Client: My target is the putative mRNA interferase YoeB from Porphyromonas: MYEVLYTDKATEGIRRLKRHEPQAYKKLLTLLVELQEHPLTGTGQVEPLKGNLAGYWSRRISRRHRLIYRVEEVCIQVIVVNTYDHDYSGE

My starting design is a 91-residue minibinder: QRKLTLAEIRRKKAEMRREFDRLFREYGGDAERLFRELYRAFYEFIRKNGPGAGFLVRKARERMAKASRMTAEEVYRYFRGLLHLWEVIQQ

Computed backbone of the complex, before any changes:
């Protein structure tokens, strides 16, 4: 079992989803429970990130949002709840 | 009824954490028994303090089927993680 820690940016992203996107928020909460049990397997198309984010992992919350995190020896740092592919034009 | 303040959230988490510590000391020789005791305590805690957090109890109930495959330390850490997520949810 892993202890899950949250950056300030992650906490704010969680609050935004809670306020504005309740279905994405429910998926996010499910993913956070999974992380403490098995951080490298589960739902959300678990994948390691590359390049500048090598050493980090991503899980899909929704089409627009990803959970970015890092796995340490006995803890997980949830870095950000983020729109990984935020290239959607037409705001 | 009323939203908890940050101070109230932290105080209630600390109180529940102390109860988890007591149960771990008392039942930590039997992981399945420990799971049931922590689940009961957490269930009651969420009933009192958990608008929006009921899914945590549902996840714990689903996990209960696998309690025989957990060590007592894993069980304790699992519930510590759910309590921390409850704290995040309340903010």

Where do they meet?

Consultant: The structures and binding effects here are all computed, not measured, and may be mistaken. On the binder's fourth helix, Tyr78 hydrogen-bonds through its backbone to target Gln36, while His84, Leu85, Val88 and Ile89 cover target Tyr6, Ile14, Leu29 and Leu32. On its third helix, Phe55 rests against target Leu29 and Val33, and Arg63 forms a salt bridge with target Glu37.

Client: Is mutating binder Tyr43 to Ser expected to increase affinity?

Consultant: No, essentially no change is expected. Neither residue, on the second helix, keeps contact with the target. Binder Arg63 loses its salt bridge at no apparent cost, and the start remains the current lead.

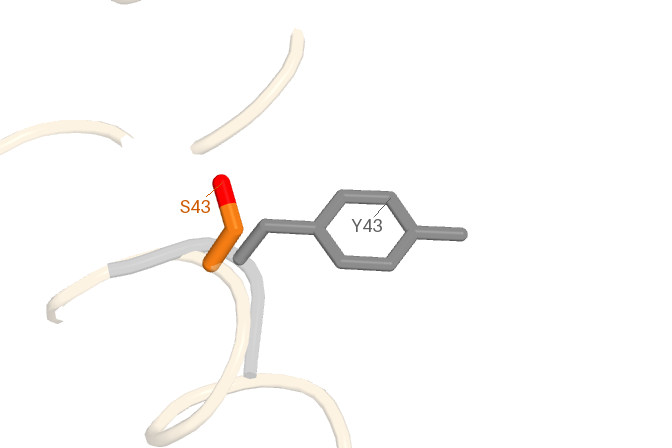
Tyr43 to Ser, with no target residue near enough to draw; close-ups show old side chains in gray, new ones in orange and target residues in blue. Each close-up shows one of several predicted models, with close polar atoms joined by dashes; the description keeps to bonds found in a majority of the models.

Client: If you tried Lys59 to Arg, what would you anticipate?

Consultant: Much the same predicted binding. Lysine only grazes target Thr30 and Val33, whereas arginine settles against Val33 and pairs with target Glu37. Exposed salt bridges often gain little over contact with water, which may apply here. Lysine stays.

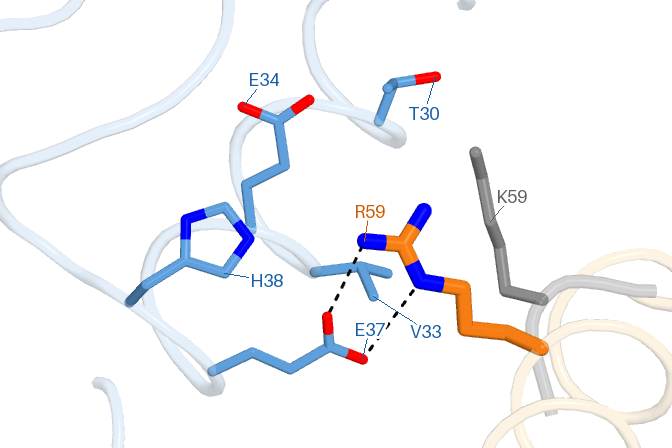
Lys59 to Arg, beside target Thr30, Val33 and Glu37.

Client: Tighter or looser binding after Ile89 to Leu?

Consultant: Neither, really, in the prediction. Leucine keeps the contact with target Leu29 and adds Tyr25, but loses the backbone hydrogen bond to target Lys18. It looks like an even trade between similar hydrophobic residues, so isoleucine remains.

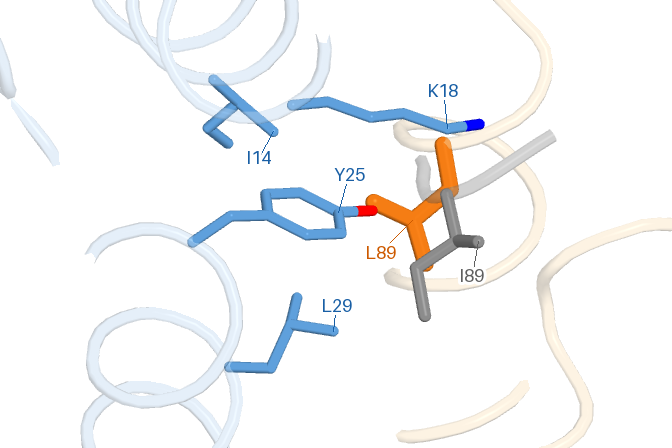
Ile89 to Leu, among target Ile14, Lys18, Tyr25 and Leu29.

Client: Does combining Phe55 to Glu, Arg63 to Gln, Glu74 to Lys and Arg77 to Val reduce affinity?

Consultant: No, predicted affinity holds about level. The binder gives up the salt bridge to target Glu37 and position 77's contact with target Met1. Perhaps in compensation, binder Glu55 meets target Lys26 and Leu29 and hydrogen-bonds to Thr30, while binder Met70 reaches Met1. The current lead is unchanged.

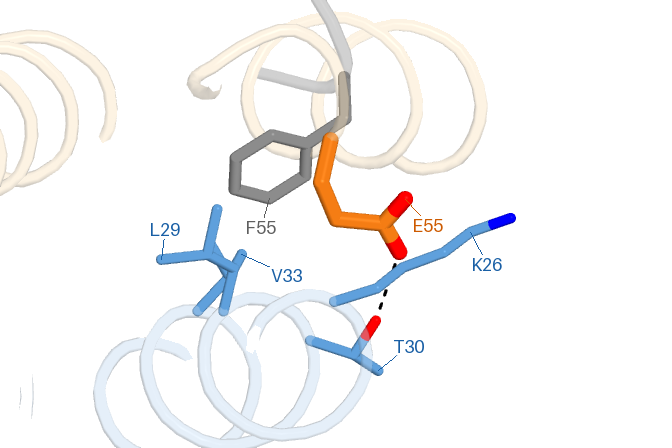
Phe55 to Glu, with target Lys26, Leu29, Thr30 and Val33.

Client: What is the expected outcome of Gly81 to Thr, relative to the current lead?

Consultant: Likely impaired, so glycine stays. It lies on the fourth helix, just brushing target Gln36, and a branched side chain may not fit there. That is an inference, since the mutant cannot be placed reliably on the target.

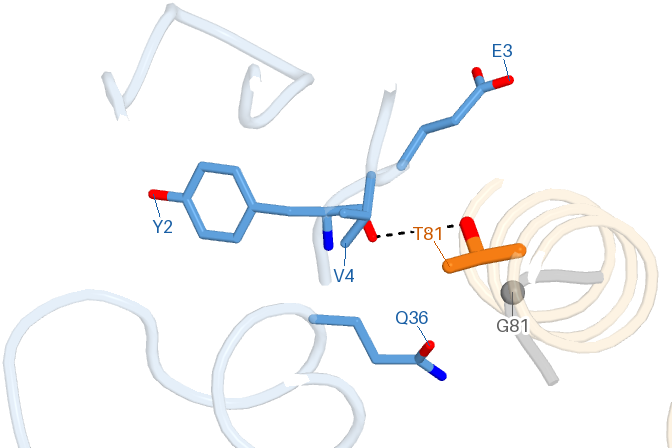
Gly81 to Thr, near target Tyr2, Glu3, Val4 and Gln36.

Client: Should Arg58 to Glu increase affinity?

Consultant: Yes, an increase is expected, and this mutant becomes the current lead. The contacts don't explain it: neither residue, on the third helix, steadily touches the target, and binder Ile89 even loses its packing against target Leu29.

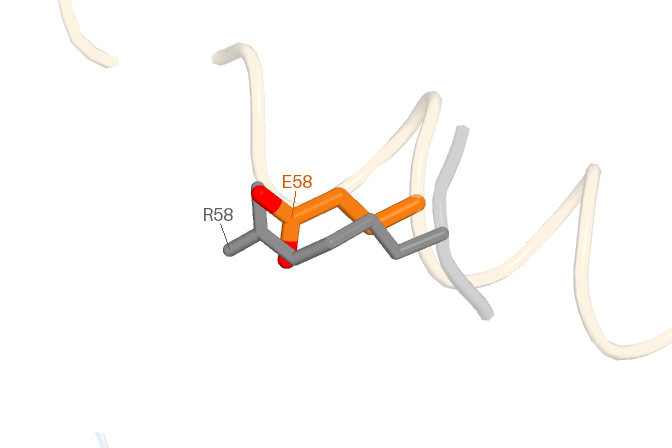
Arg58 to Glu, with no target residue close enough to show.

Client: What would you anticipate from Phe55 to Ile, Arg63 to Lys, Gly81 to Ala and Ile89 to Phe together?

Consultant: A large predicted decline, so none is kept. In the current lead, Phe55 covers target Leu29 and Thr30, Arg63 pairs with target Glu37, and Ile89 hydrogen-bonds to target Lys18. The mutant's placement is uncertain. Added bulk at binder positions 81 or 89 could crowd the interface, but no single mutation can be blamed.

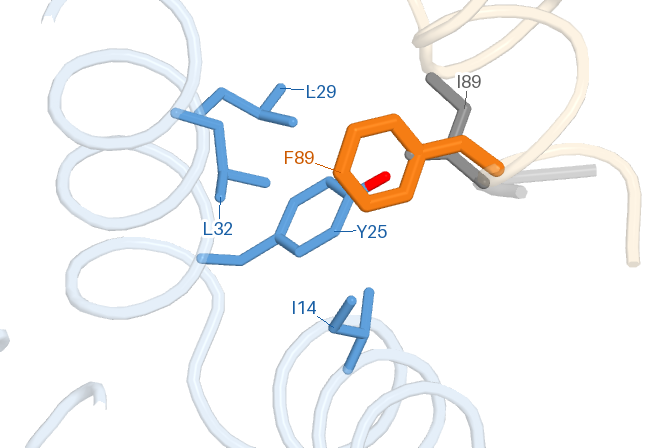
Ile89 to Phe, among target Ile14, Tyr25, Leu29 and Leu32.

Client: Tighter or looser with Phe55 to His, Lys59 to Asp, Met70 to Ala and Glu74 to His?

Consultant: Far looser, as modelled, and the current lead stands. Its Phe55 and Lys59 lie along target Leu29, Thr30 and Val33, and its Met70 and Glu74 sit by target Met1. More polar or shorter side chains may cover these largely nonpolar surfaces poorly, though there is no dependable bound structure to confirm that.

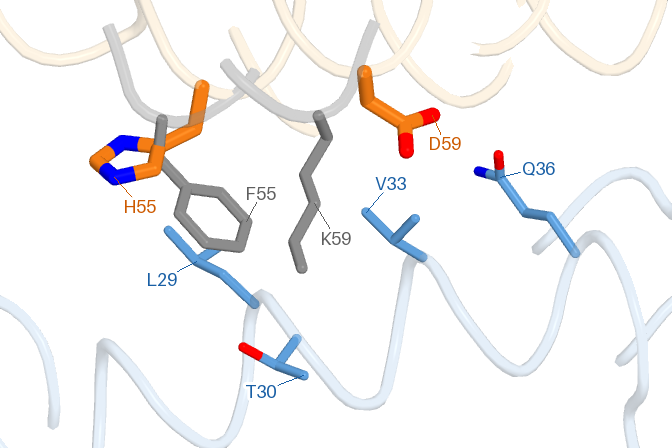
Phe55 to His and Lys59 to Asp, with target Leu29, Thr30 and Val33.

Client: How should Phe55 to Ser, Tyr78 to Asn, Gly81 to Leu and His84 to Trp compare with the current lead?

Consultant: Binding is predicted to be severely impaired, so the set is dropped. It removes aromatic rings lying against target Leu29, Thr30, Met1 and Glu37, while adding bulk near target Gln36 and Tyr6. Gaps and crowding could both contribute, but how this mutant would sit is unclear.

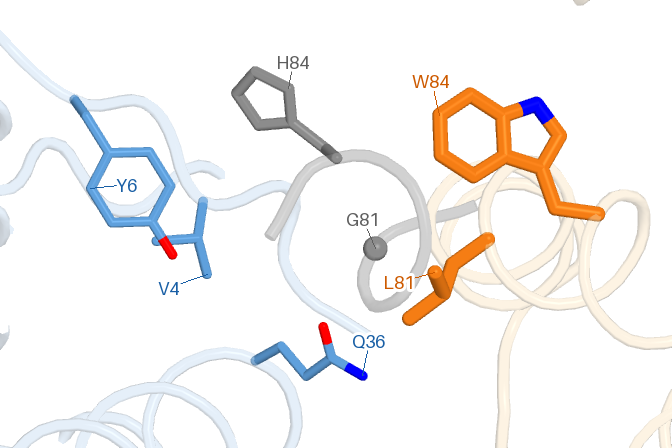
His84 to Trp and Gly81 to Leu, overlaid on the earlier design's pose, with target Val4, Tyr6 and Gln36.

Client: Does His84 to Asn reduce affinity?

Consultant: No, it raises predicted affinity greatly and gives a new current lead. Histidine simply leans on target Tyr6. Asparagine keeps that contact and hydrogen-bonds to target Glu3 and the backbone of Val4, so its short amide seems well matched to this strand. Nearby, binder Arg77 trades packing against target Met1 for a bond to its backbone, and binder Arg80 reaches Glu3.

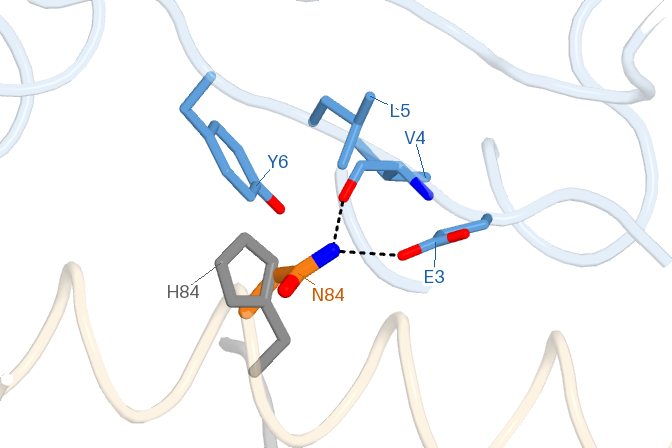
His84 to Asn, beside target Glu3, Val4, Leu5 and Tyr6.

Client: Is Arg77 to Tyr expected to increase affinity?

Consultant: No, a decrease is expected, so arginine stays. It hydrogen-bonds to the backbone of target Met1 and lies against target Glu3 and Ile76. Tyrosine retains only the Glu3 contact, probably because its rigid, neutral ring cannot mimic a flexible, positively charged donor.

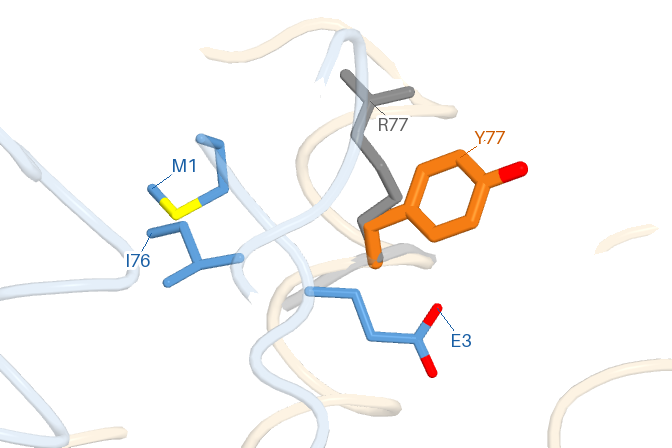
Arg77 to Tyr, with target Met1, Glu3 and Ile76.

Client: What outcome would you anticipate for Arg80 to Pro?

Consultant: A steep decline in predicted binding, so it isn't adopted. Arginine rests against target Glu3 and forms a salt bridge with it. Proline removes that charge and, lacking a backbone NH, may distort the binder's fourth helix. No trustworthy bound arrangement emerges.

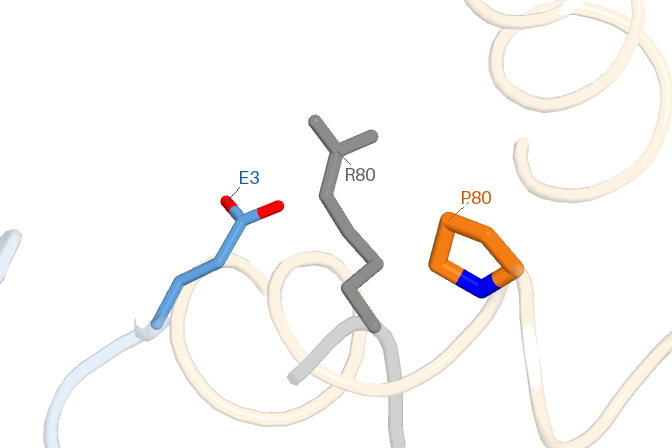
Arg80 to Pro, overlaid on the earlier design's pose, beside target Glu3.

Client: Tighter or looser after Leu85 to Lys?

Consultant: Much looser is the prediction, and leucine stays. It makes a hydrophobic contact with target Leu32, where lysine would presumably bury a charge. The mutant's position is too uncertain to describe its contacts.

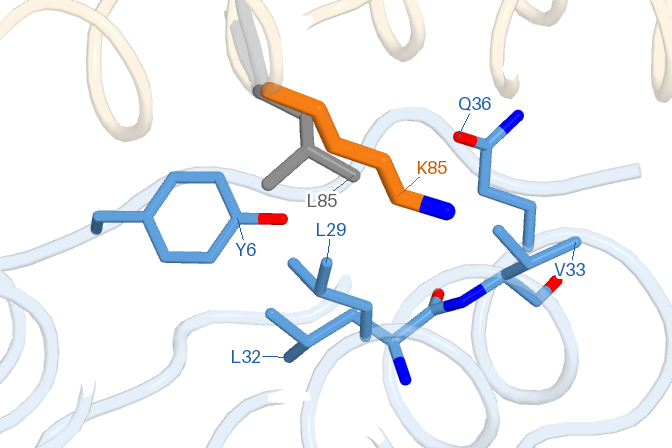
Leu85 to Lys, overlaid on the earlier design's pose, among target Tyr6, Leu29, Leu32 and Val33.

Client: Do Tyr43 to Ser, Pro51 to Arg, Arg63 to Gln and Val75 to Ala together reduce affinity?

Consultant: No, they are predicted to raise it, and all four join the current lead. Binder positions 43, 51 and 75 have no lasting target contact before or after. Binder Gln63 still touches target Met1 but lacks the salt bridge to target Glu37, while binder Glu74 gains a hydrogen bond to Met1's backbone. That bond may help, but the credit belongs to the set.

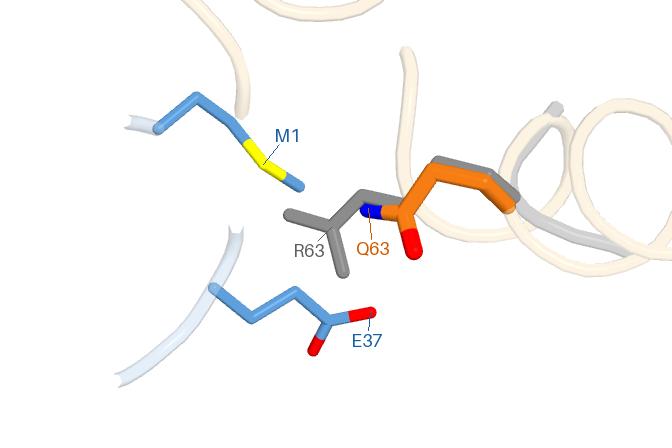
Arg63 to Gln, with target Met1 and Glu37.

Client: What is expected of Phe55 to Met, Lys59 to Ile, Leu82 to Gln and Asn84 to Val, relative to the current lead?

Consultant: Likely much impaired, so none carries forward. The binder shifts, bringing its Met55 and Ile59 against target Lys26 and Leu29, while its Gln82 only skims the surface. Binder Val84 still meets target Tyr6, but its side chain cannot hydrogen-bond to the strand. That loss plausibly matters, though it isn't isolated here.

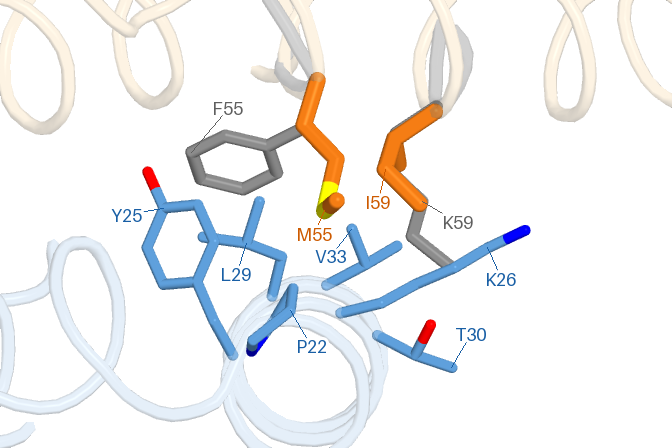
Phe55 to Met and Lys59 to Ile, with the old binder overlaid on the new pose, near target Tyr25, Lys26, Leu29 and Val33.

Client: Would you expect Asn84 to His alone to increase affinity?

Consultant: No, a decrease is expected, and asparagine stays. Here histidine hydrogen-bonds to target Glu3 and contacts Leu5 and Tyr6, yet misses the Val4 backbone. Both histidine and valine lack that bond, which suggests it underlies asparagine's advantage.

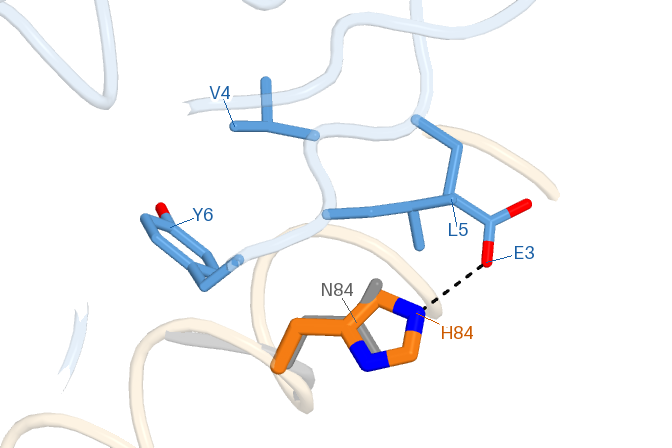
Asn84 to His, beside target Glu3, Val4, Leu5 and Tyr6.

Client: Which design ranks best overall?

Consultant: The one carrying Tyr43 to Ser, Pro51 to Arg, Arg58 to Glu, Arg63 to Gln, Val75 to Ala and His84 to Asn. Its interface is modelled confidently, and its predicted binding is far better than the start's. Its sequence is: QRKLTLAEIRRKKAEMRREFDRLFREYGGDAERLFRELYRAFSEFIRKNGRGAGFLVEKAREQMAKASRMTAEEAYRYFRGLLNLWEVIQQ

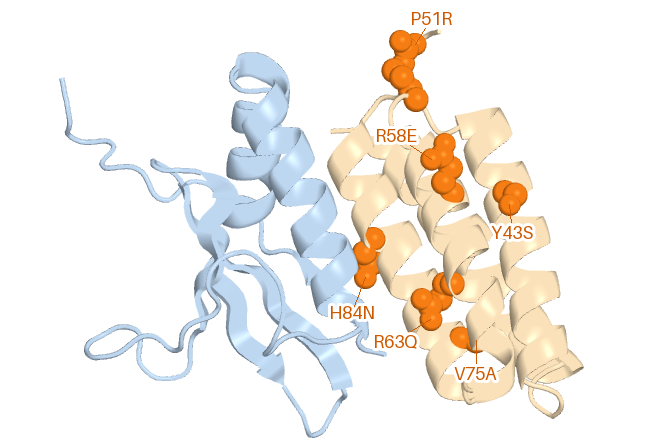
The whole final complex, with the target pale blue, the binder pale orange and side chains that differ from the start as orange spheres.

Client: So what does this target want from a binder?

Consultant: The predictions favor a fourth helix with a polar stretch and a hydrophobic one. Binder Asn84 hydrogen-bonds to target Glu3 and Val4, while Arg77 and Arg80 supply long, positive side chains for target Met1 and Glu3. Binder Leu85 meets target Leu32, Val88 covers target Tyr6 and Ile14, and position 89 accepts isoleucine or leucine. Binder Tyr78 and Phe55 add packing, though neither is tested alone, and the salt bridge to target Glu37 appears dispensable. In the binder, the predictions favor keeping glycine at 81 and avoiding tyrosine at 77, proline at 80, lysine at 85, and side chains at 84 that miss the target's backbone.